# Notes on a minibinder for an Oscillibacter D-glutamate cyclase-like protein

The binder covers a mostly helical surface of its target, where exposed hydrophobic side chains lie among polar and charged ones, with loop residues alongside. The target is the D-glutamate cyclase-like C-terminal domain-containing protein from Oscillibacter, and the sequence here may be one domain of it. The binder is a 76-residue minibinder that meets this surface with its first and third helices.

Target sequence: MNFHTQLRALLSRDATGRGLAQAAPGPDFDALTDTLLAAKRAVILTGFPVDCGGCFCGETDGPGGAANLAHALLAMGCAVTLLTDSVSLPQVRAAADCLASGAEVICLPEEGTEAFAEPLLAQLRPTHFVTIERPGKGADGHFHNMRGGVIDSMVTDTDFLLPLARRLGTVTIAVGDGGNELGMGALRTVIEAHVPHGVKLAAVETADFTLVSGVSNWWGWGVEALLSAATGRWLLPSPEEEFYLLSAVVEAGGVDGCTHEAALSVDTQSLSVHQHLLCRIGDALSEALLPGVSAV

Starting binder sequence: MTEEEFLIIVRQANDDIAELYRSGESAEVLEERINKTFDLIEEYLKENGPVEDEDLAFAIAMYREMGELILKQINQ

Predicted structure:
Amino acid sequence: MNFHTQLRALLSRDATGRGLAQAAPGPDFDALTDTLLAAKRAVILTGFPVDCGGCFCGETDGPGGAANLAHALLAMGCAVTLLTDSVSLPQVRAAADCLASGAEVICLPEEGTEAFAEPLLAQLRPTHFVTIERPGKGADGHFHNMRGGVIDSMVTDTDFLLPLARRLGTVTIAVGDGGNELGMGALRTVIEAHVPHGVKLAAVETADFTLVSGVSNWWGWGVEALLSAATGRWLLPSPEEEFYLLSAVVEAGGVDGCTHEAALSVDTQSLSVHQHLLCRIGDALSEALLPGVSAV
Amino acid sequence: MTEEEFLIIVRQANDDIAELYRSGESAEVLEERINKTFDLIEEYLKENGPVEDEDLAFAIAMYREMGELILKQINQ
């Protein structure tokens, strides 16, 4: 089995029973790799708030994936800015400190968000805009959780960033696992057919590349693996580094987005499950980097 | 005990020790728990021979690395 086939199979494992990762067509891995290798200035948006007994917390899905994406792009010489909201800022900063300390972390204000962000994007002039595990509006104009409930009250509205980035000529990449994430709109038919409450929760904004994994964080390793294979460099973190990263996110107040518990888990999956997947990706990459082995 | 059954045990031990360490458990409890699991792994290998299942081989290797990492940290 070639490297791209193995990586696709690993990233599409159905960890949460949502079904989207297995039902969705994968991206063109060659085209994705080519655009990422050409990236010079990236903005990465993340942060998905959940209700923690009357206050809002950032979840553990998103920050780790964003930090891994940033790590990979920084290694390619790309300048990286991480954007998040005030709810998720502690988790995103903690993750960046572990793995992407060269990235600038910027908190978007809850009020006047567009007035702040529009000149910022114009100044940054990103070549790439990535959104990972960020709430996106459905057709009804509202943000939804995976049960179809409206979550507008806890979400800083960042939907406008994706069409803004497209108008600026920026390559757009969206990463998600459930269909309610900003930029999943190209998959709307698949989401409506396969995801419970999909008609309501399916985000409408589109991106140039739509990346679905069983857990959104896993595409951070996916990008590291793709760029590793393309460059002959090893960009993946170790399982121990994943332990430190997830620990830092939880210590900064991150919770499992499904259980709402401050535990070493992401989307109900425990640390050992994530470490195992990471190592399987590493095994596939090692095989791909052996002399005389084709990535095809 | 089957390889599948032992895999569950080793994965749970990995998750448990990671949580105990992060939550600030005492060095004495951490060390005792880690060494107990190391002994369990050695006993399993003595009784069952080389591991054939790749997932179990990984889980054992990962627990050894995590256990050694934590032991090093608590002895600083």
């Amino acid at each position: 089995m070639n490297f791209h086939t193995q990586l696709r199979a690993l990233l599409s494992r159905d960890a949460t029973g949502r079904g989207l990762a297995q039902a969705a067509p994968g991206p063109d891995f060659d085209a994705l790799t080519d655009t990422l290798l050409a990236a010079k200035r990236a903005v990465i948006l993340t942060g998905f708030p959940v209700d923690c007994g009357g206050c809002f917390c950032g979840e553990t899905d998103g920050p780790g994936g964003a930090a891994n994406l940033a790590h990979a792009l920084l290694a390619m010489g790309c300048a990286v800015t991480l954007l998040t909201d005030s709810v998720s800022l502690p988790q995103v900063r903690a993750a960046a400190d572990c793995l992407a300390s060269g990235a600038e972390v910027i908190c978007l204000p809850e009020e006047g968000t567009e007035a702040f962000a529009e000149p910022l994007l114009a100044q940054l002039r990103p070549t790439h805009f990535v959104t990972i595990e960020r709430p996106g509006k459905g057709a009804d104009g509202h943000f939804h959780n995976m049960r179809g409930g409206v979550i507008d009250s806890m979400v800083t509205d960042t939907d406008f960033l994706l069409p803004l980035a497209r108008r600026l000529g920026t390559v757009t990449i969206a990463v998600g696992d459930g269909g309610n994430e900003l930029g999943m709109g190209a998959l709307r038919t698949v989401i409506e057919a396969h995801v419970p409450h999909g008609v309501k929760l399916a985000a409408v904004e589109t991106a140039d590349f739509t990346l679905v994994s069983g857990v959104s964080n896993w595409w951070g390793w996916g990008v590291e693996a793709l760029l590793s294979a393309a460059t002959g460099r090893w960009l993946l973190p170790s399982p121990e580094e994943e332990f430190y990263l997830l620990s830092a996110v939880v210590e900064a107040g991150g919770v499992d987005g499904c259980t709402h518990e401050a535990a070493l888990s992401v989307d109900t999956q425990s640390l050992s499950v994530h470490q195992h997947l990471l190592c399987r990706i590493g095994d596939a990459l090692s095989e791909a980097l052996l002399p005389g082995v084709s990535a095809v | 005990m089957t390889e599948e059954e032992f895999l569950i045990i080793v994965r749970q031990a990995n998750d448990d020790i990671a949580e105990l360490y992060r939550s600030g458990e005492s060095a004495e409890v951490l060390e005792e728990r880690i060494n107990k699991t190391f002994d369990l792994i050695e006993e399993y290998l003595k009784e069952n021979g080389p591991v054939e299942d790749e997932d179990l081989a990984f889980a054992i290797a990962m627990y050894r690395e995590m256990g050694e990492l934590i032991l090093k940290q608590i002895n600083q």

All structures and binding outcomes described here are computed predictions, and none is a measurement. Each step makes one or more changes to the working design, meaning the best binder predicted so far.

## 1. p.Tyr21Met and p.Glu54Thr

Binder Tyr21, in helix 1, rests against target Phe243, while binder Glu54, in helix 3, forms a salt bridge with target Arg280. With both replaced, predicted binding is far weaker, and the starting sequence remains the working design.

The variant cannot be placed reliably on the target. Losing an aromatic contact and a charge pair together may remove support from both helices, but their shares cannot be separated.

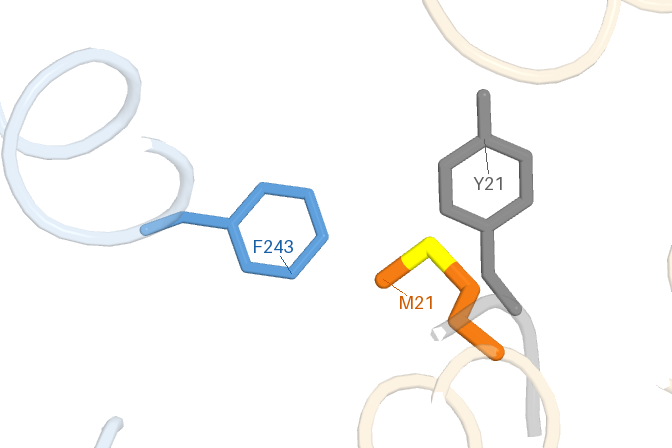
The p.Tyr21Met variant is laid onto the earlier design's pose, with the old side chain in gray, the new one in orange and target Phe243 in blue. Only one of the repeated predictions is pictured each time, with dashes for its possible hydrogen bonds; the text counts only contacts that most of the models share.

## 2. p.Phe58Tyr and p.Gln73Lys

Both positions lie in binder helix 3. Phe58 sits against target Gln275, His276 and Cys279, and Gln73 only grazes target Tyr244. The pair comes out ahead in the prediction, and both changes enter the working design.

Tyr58 contacts target His276, Cys279, Arg280 and Asp283 and hydrogen bonds to Asp283, while Lys73 still just brushes Tyr244. The added hydroxyl could help, as could a positive charge near acidic target residues, but this step isolates neither.

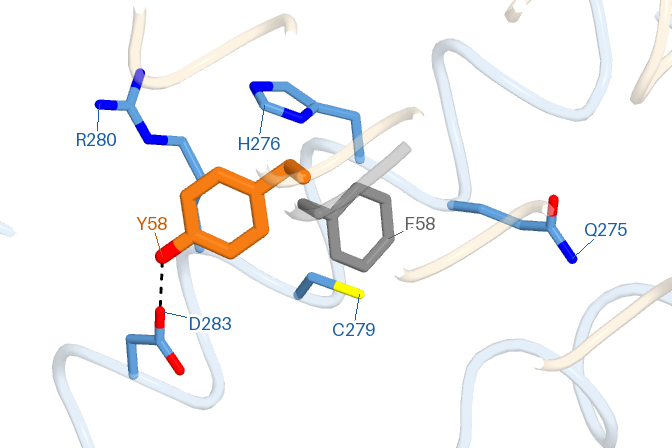
The p.Phe58Tyr change is shown with target Gln275, His276, Cys279, Arg280 and Asp283.

## 3. p.Glu3Gln and p.Tyr58Phe

Binder Glu3, early in helix 1, has no lasting contact with the target, and Tyr58 holds the hydrogen bond to target Asp283. Predicted affinity is essentially unchanged, so the working design keeps Glu3 and Tyr58.

Gln3 also stays off the interface. Phe58 touches target Arg280 and Asp283 without the hydrogen bond, and binder Asp55 loses contact with target His276. The hydroxyl therefore seems dispensable, which suggests that Lys73 contributed in step 2, although the accompanying change at position 3 leaves room for doubt.

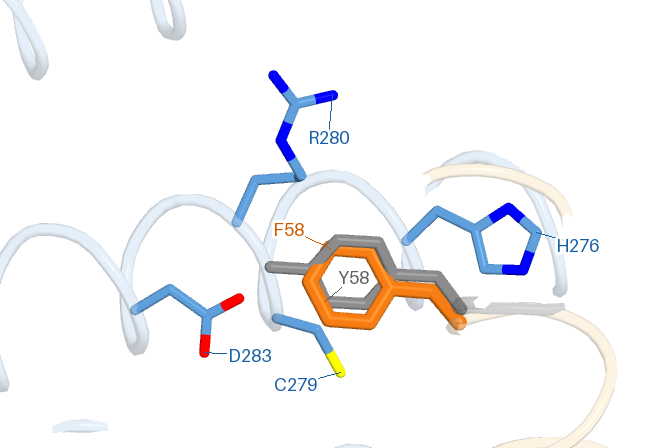
The p.Tyr58Phe change is shown with target His276, Cys279, Arg280 and Asp283.

## 4. p.Glu19Asp and p.Glu65Asp

Glu19, in binder helix 1, lies against target loop residues Ala263 and Leu264 and hydrogen bonds to the Leu264 backbone. Glu65, in helix 3, sits near the similarly charged target Glu240. Shortening both acids has a strongly negative predicted effect, and neither change is kept.

Asp19 scarcely reaches target Leu264, and Asp65 scarcely reaches Glu240. Since charge is preserved, lost reach to the loop is a plausible cause, though position 65 may contribute.

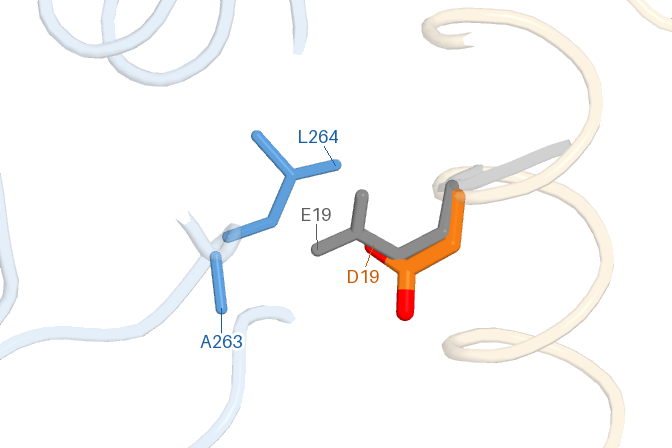
The p.Glu19Asp change appears beside target Ala263 and Leu264.

## 5. p.Glu19Leu and p.Leu69Phe

Binder Glu19, bonded to the target Leu264 backbone, now changes along with Leu69 of helix 3, which leans on target Glu240 and Tyr244. Predicted affinity falls steeply, leaving the working design as it is.

Leu19 makes only glancing contact with Leu264, while Phe69 keeps the same partners as leucine. Binder Met62 gains contact with target Cys279, and binder Asp55 loses its hydrogen bond to target His276. Both replacements of Glu19 give up the bond to the loop, which suggests that it matters, but neither is tested alone.

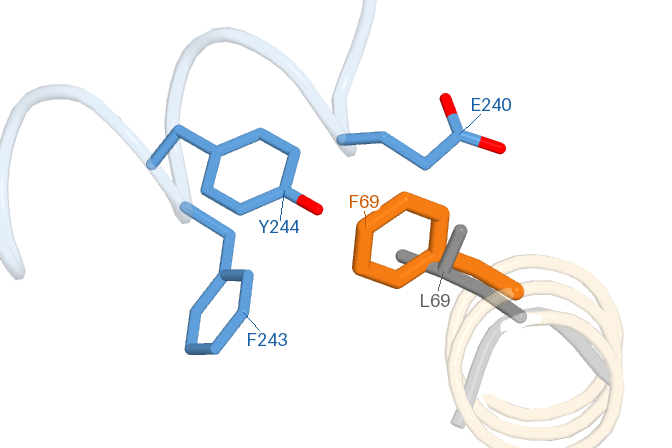
The p.Leu69Phe change appears with target Glu240, Phe243 and Tyr244.

## 6. p.Arg11Phe and p.Met62Leu

In the working design, Arg11 of helix 1 touches target Ser272, and Met62 of helix 3 touches target Gln275 and His276. The variant is expected to be a stronger binder, and both changes are carried forward.

Phe11 spreads across target Ser272, Val273 and His276, with its backbone hydrogen bonded to Ser272. Leu62 fits against target Pro239 and Gln275. Nearby contacts rearrange: binder Asn14 and the Asp15 backbone gain hydrogen bonds to Ser272, binder Asp55 now bonds to His276 through its backbone, and binder Tyr58 leaves target Cys279. Less flexible hydrophobic side chains may seat the binder more snugly, though the credit belongs to the pair.

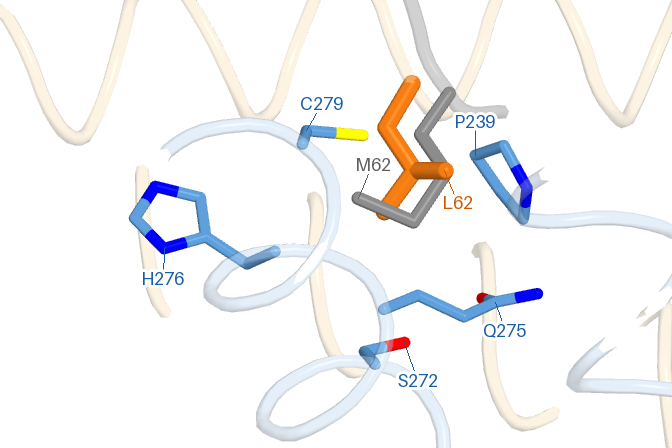
The p.Met62Leu change is drawn among target Pro239, Ser272, Gln275, His276 and Cys279.

## 7. p.Asn14Ser

Asn14, in binder helix 1, hydrogen bonds to target Ser272 and Gln275. The predicted effect of serine is about neutral, and Asn14 stays.

Ser14 hardly meets Ser272, and the binder's Asp15 backbone loses its bond to that residue. Meanwhile binder Tyr58 gains contact with target His276 and Cys279, and binder Leu62 with Ser272. Either this packing compensates, or the asparagine's bonds add little over those it could make with water.

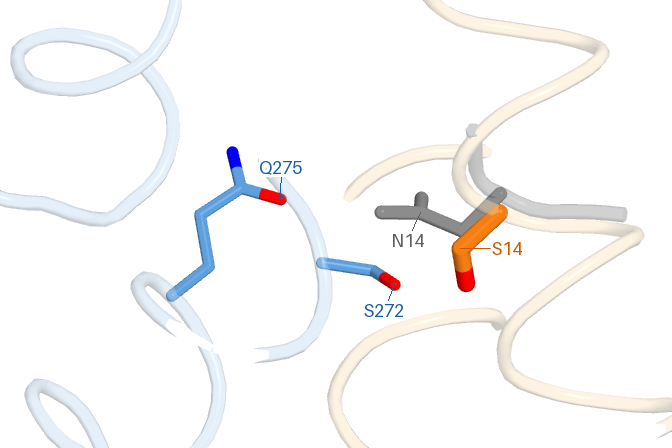
The p.Asn14Ser change is shown beside target Ser272 and Gln275.

## 8. p.Asp55Ile and p.Leu62Ser

In binder helix 3, Asp55 forms salt bridges with target Arg13 and Arg280, and meets target His276 through packing and a backbone hydrogen bond. Leu62 contacts target Pro239 and Gln275. This variant comes out far behind in the prediction and is set aside.

No dependable binding arrangement emerges. Removing both the partner for the arginines and a hydrophobic contact probably undermines helix 3's hold on the target.

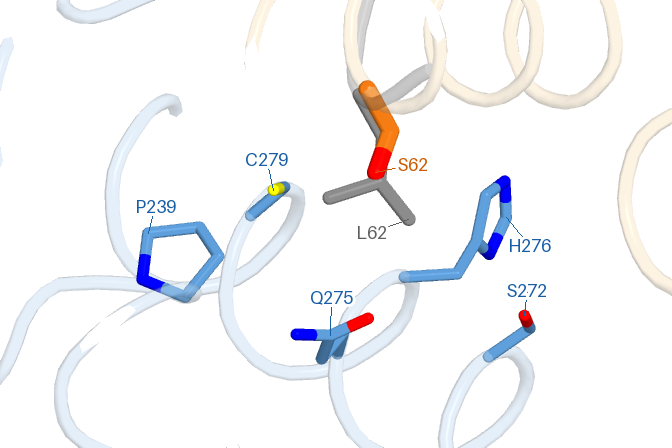
The p.Leu62Ser variant is laid onto the earlier design's pose, with target Pro239, Ser272, Gln275, His276 and Cys279.

## 9. p.Asp15Leu

Asp15, in binder helix 1, hydrogen bonds to target Ser270 and Ser272, including the Ser272 backbone. Predicted binding is much weaker with leucine, so the working design retains aspartate.

The prediction finds no trustworthy position for the variant, and here a single change is responsible. Aspartate appears to anchor the binder where a target loop enters a helix. Hydroxyls and an exposed backbone amide suit a carboxylate, whereas leucine's side chain cannot accept hydrogen bonds.

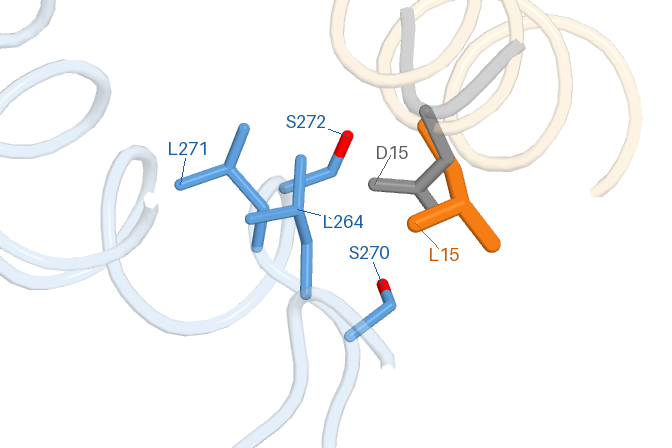
The p.Asp15Leu variant is laid onto the earlier design's pose, with target Leu264, Ser270, Leu271 and Ser272.

## 10. p.Phe11Thr and p.Met66Gln

Binder Phe11 covers target Ser272, Val273 and His276, and Met66, in helix 3, rests on target Phe243. Predicted affinity falls, and the changes are dropped.

Thr11 keeps the backbone bond to Ser272 but none of the ring's packing. Gln66 hydrogen bonds to target Gln275 and leaves Phe243. Binder Asp15 and Asp55 lose bonds made by their backbones, although Tyr58 gains packing. The likely cost is reduced hydrophobic contact at one or both positions.

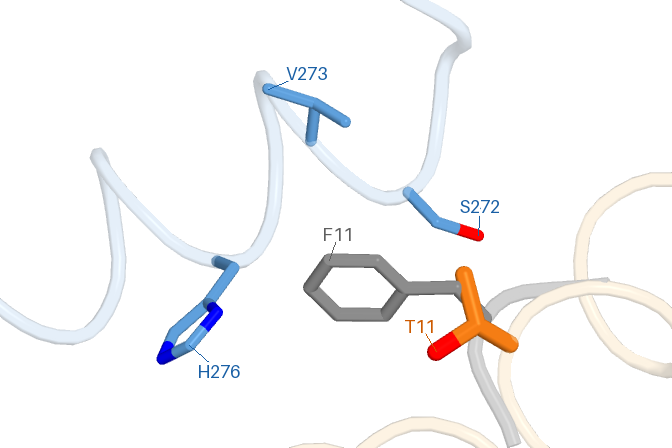
The p.Phe11Thr change appears with target Ser272, Val273 and His276.

## 11. p.Arg22Lys and p.Asp55Thr

Arg22, in binder helix 1, lies along target Phe243, Ser247 and Leu264 and forms a salt bridge with Glu251. Binder Asp55 pairs with target Arg13 and Arg280. The predicted effect is negative, and the working design stands.

Lys22 touches target Ser247, Glu251 and Leu264 but makes no salt bridge, despite its charge. Thr55 retains only packing against target His276. Lost charge pairing is a reasonable explanation, though this step cannot assign it to either site.

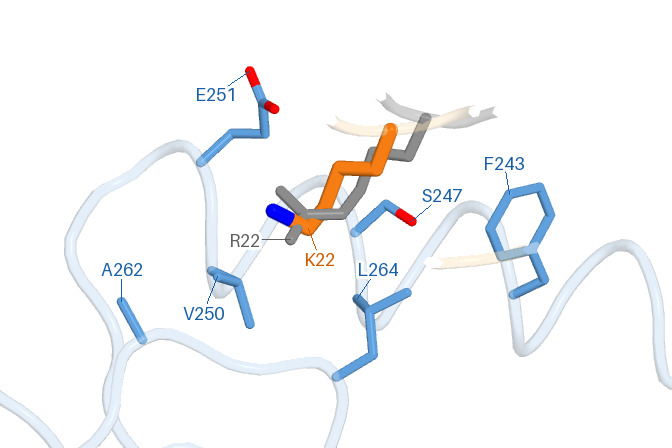
The p.Arg22Lys change is drawn with target Phe243, Ser247, Val250, Glu251, Ala262 and Leu264.

## 12. p.Arg22Phe and p.Asp55Ser

The same binder residues change again: Arg22, the partner of target Glu251, and Asp55, the partner of target Arg13 and Arg280. The result is expected to be a weaker binder and is not adopted.

Phe22 lies against target Ser247, Val250, Glu251 and Leu264, while Ser55 only skims target His276. Binder Phe11 and Asn14 lose hydrogen bonds to target Ser272. Whatever the new ring contributes, it apparently does not offset the lost polar interactions.

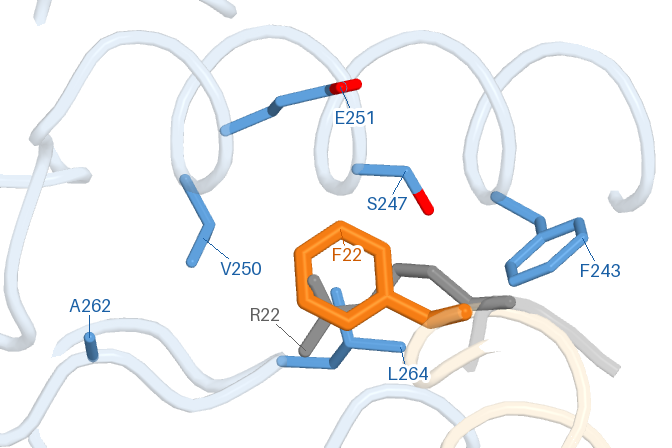
The p.Arg22Phe change is drawn with target Phe243, Ser247, Val250, Glu251, Ala262 and Leu264.

## 13. p.Asp55Leu

Binder Asp55, which contacts target Arg13, His276 and Arg280, now changes alone. Leucine comes out behind in the prediction, and aspartate stays.

Leu55 still touches His276 but cannot pair with the arginines. Binder Phe11 and Asn14 again lose bonds to target Ser272, while binder Arg22 and Leu69 gain contacts. Every replacement at position 55 removes the charge and accompanies weaker predicted binding, so the acid probably matters. Its loss could also account for steps 11 and 12, leaving the value of Arg22 unresolved.

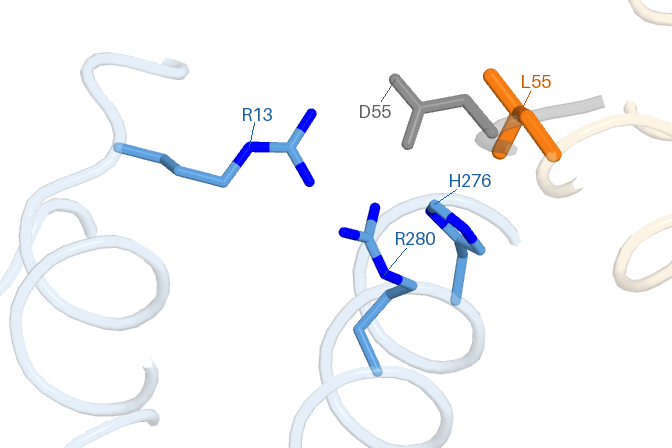
The p.Asp55Leu change is shown with target Arg13, His276 and Arg280.

## 14. p.Ile8Pro

Ile8 sits in binder helix 1 and makes no consistent contact with the target. Predicted affinity rises with proline, which joins the working design.

Pro8 also stays clear of the target, but binder Tyr58 gains contact with target Cys279, and binder Glu65 with target Pro239. Proline often bends or disrupts a helix and might shift how the binder sits. The contacts at position 8 itself do not explain the gain.

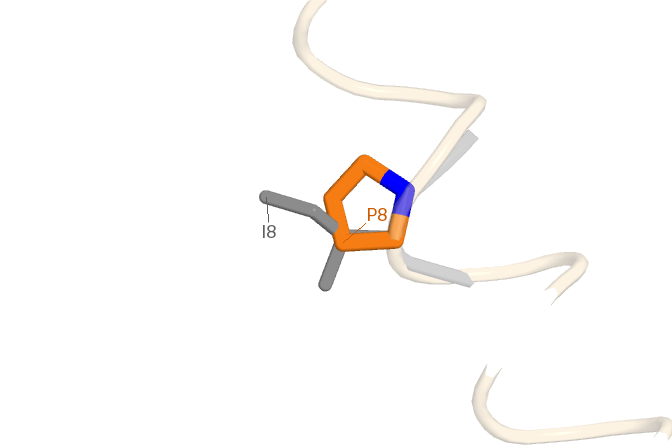
The p.Ile8Pro change is shown with no target residue close enough to draw.

## 15. p.Asp15Met and p.Tyr58Ser

Binder Asp15 hydrogen bonds to target Ser270 and Ser272. Binder Tyr58 lies against target Cys279, Arg280 and Asp283 and bonds to Asp283. Predicted binding is far weaker, and neither change is kept.

The variant has no reliable placement on the target. Step 9 suggests that losing Asp15 could be enough, although removing the ring at position 58 may add to the loss.

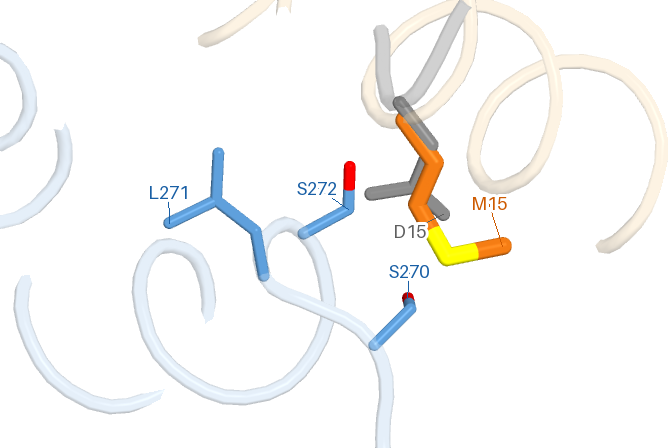
The p.Asp15Met variant is laid onto the earlier design's pose, with target Ser270, Leu271 and Ser272.

## The final design and what the target favors

The best design overall carries p.Ile8Pro, p.Arg11Phe, p.Phe58Tyr, p.Met62Leu and p.Gln73Lys. Its predicted binding is far stronger than that of the starting design, and its interface is modelled with confidence.

Final binder sequence: MTEEEFLPIVFQANDDIAELYRSGESAEVLEERINKTFDLIEEYLKENGPVEDEDLAYAIALYREMGELILKKINQ

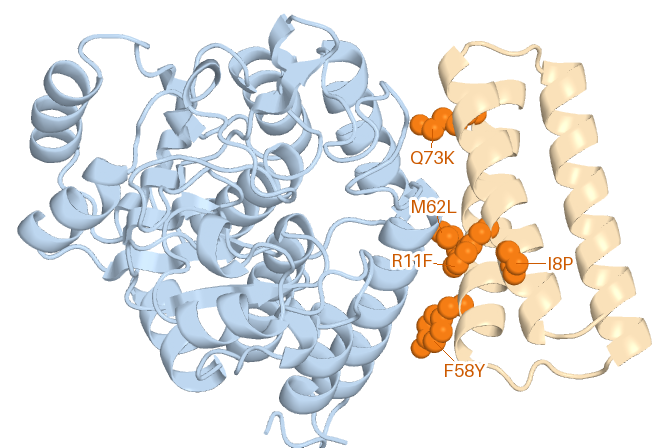
The final complex shows the target in pale blue and the binder in pale orange, with side chains that differ from the start as orange spheres.

The predictions most clearly favor two acidic anchors on the binder: Asp15 against target Ser270 and Ser272, and Asp55 against target Arg13 and Arg280. Each is supported by a single change, with the larger predicted loss at position 15.

Around these anchors, paired changes point toward hydrophobic packing. The favored binder has an aromatic ring at position 11 over target Val273 and His276, leucine at 62 against target Pro239 and Gln275, and Tyr21 and Met66 on target Phe243. Either tyrosine or phenylalanine seems to serve at binder position 58, and position 14 tolerates serine.

Other preferences are less certain. In the final model, binder Arg22, Glu54 and Lys73 form salt bridges with target Glu251, Arg280 and Glu240 respectively, but none is tested alone. Binder Glu19 seems worth keeping, although its loop contact is absent from the final interface. Pro8 helps the prediction in this binder but offers no general rule for helices.

The predictions argue against replacing either anchoring aspartate with an uncharged residue. More tentatively, they disfavor shortening Glu19 or making it hydrophobic, and trading the binder's hydrophobic contacts for polar side chains.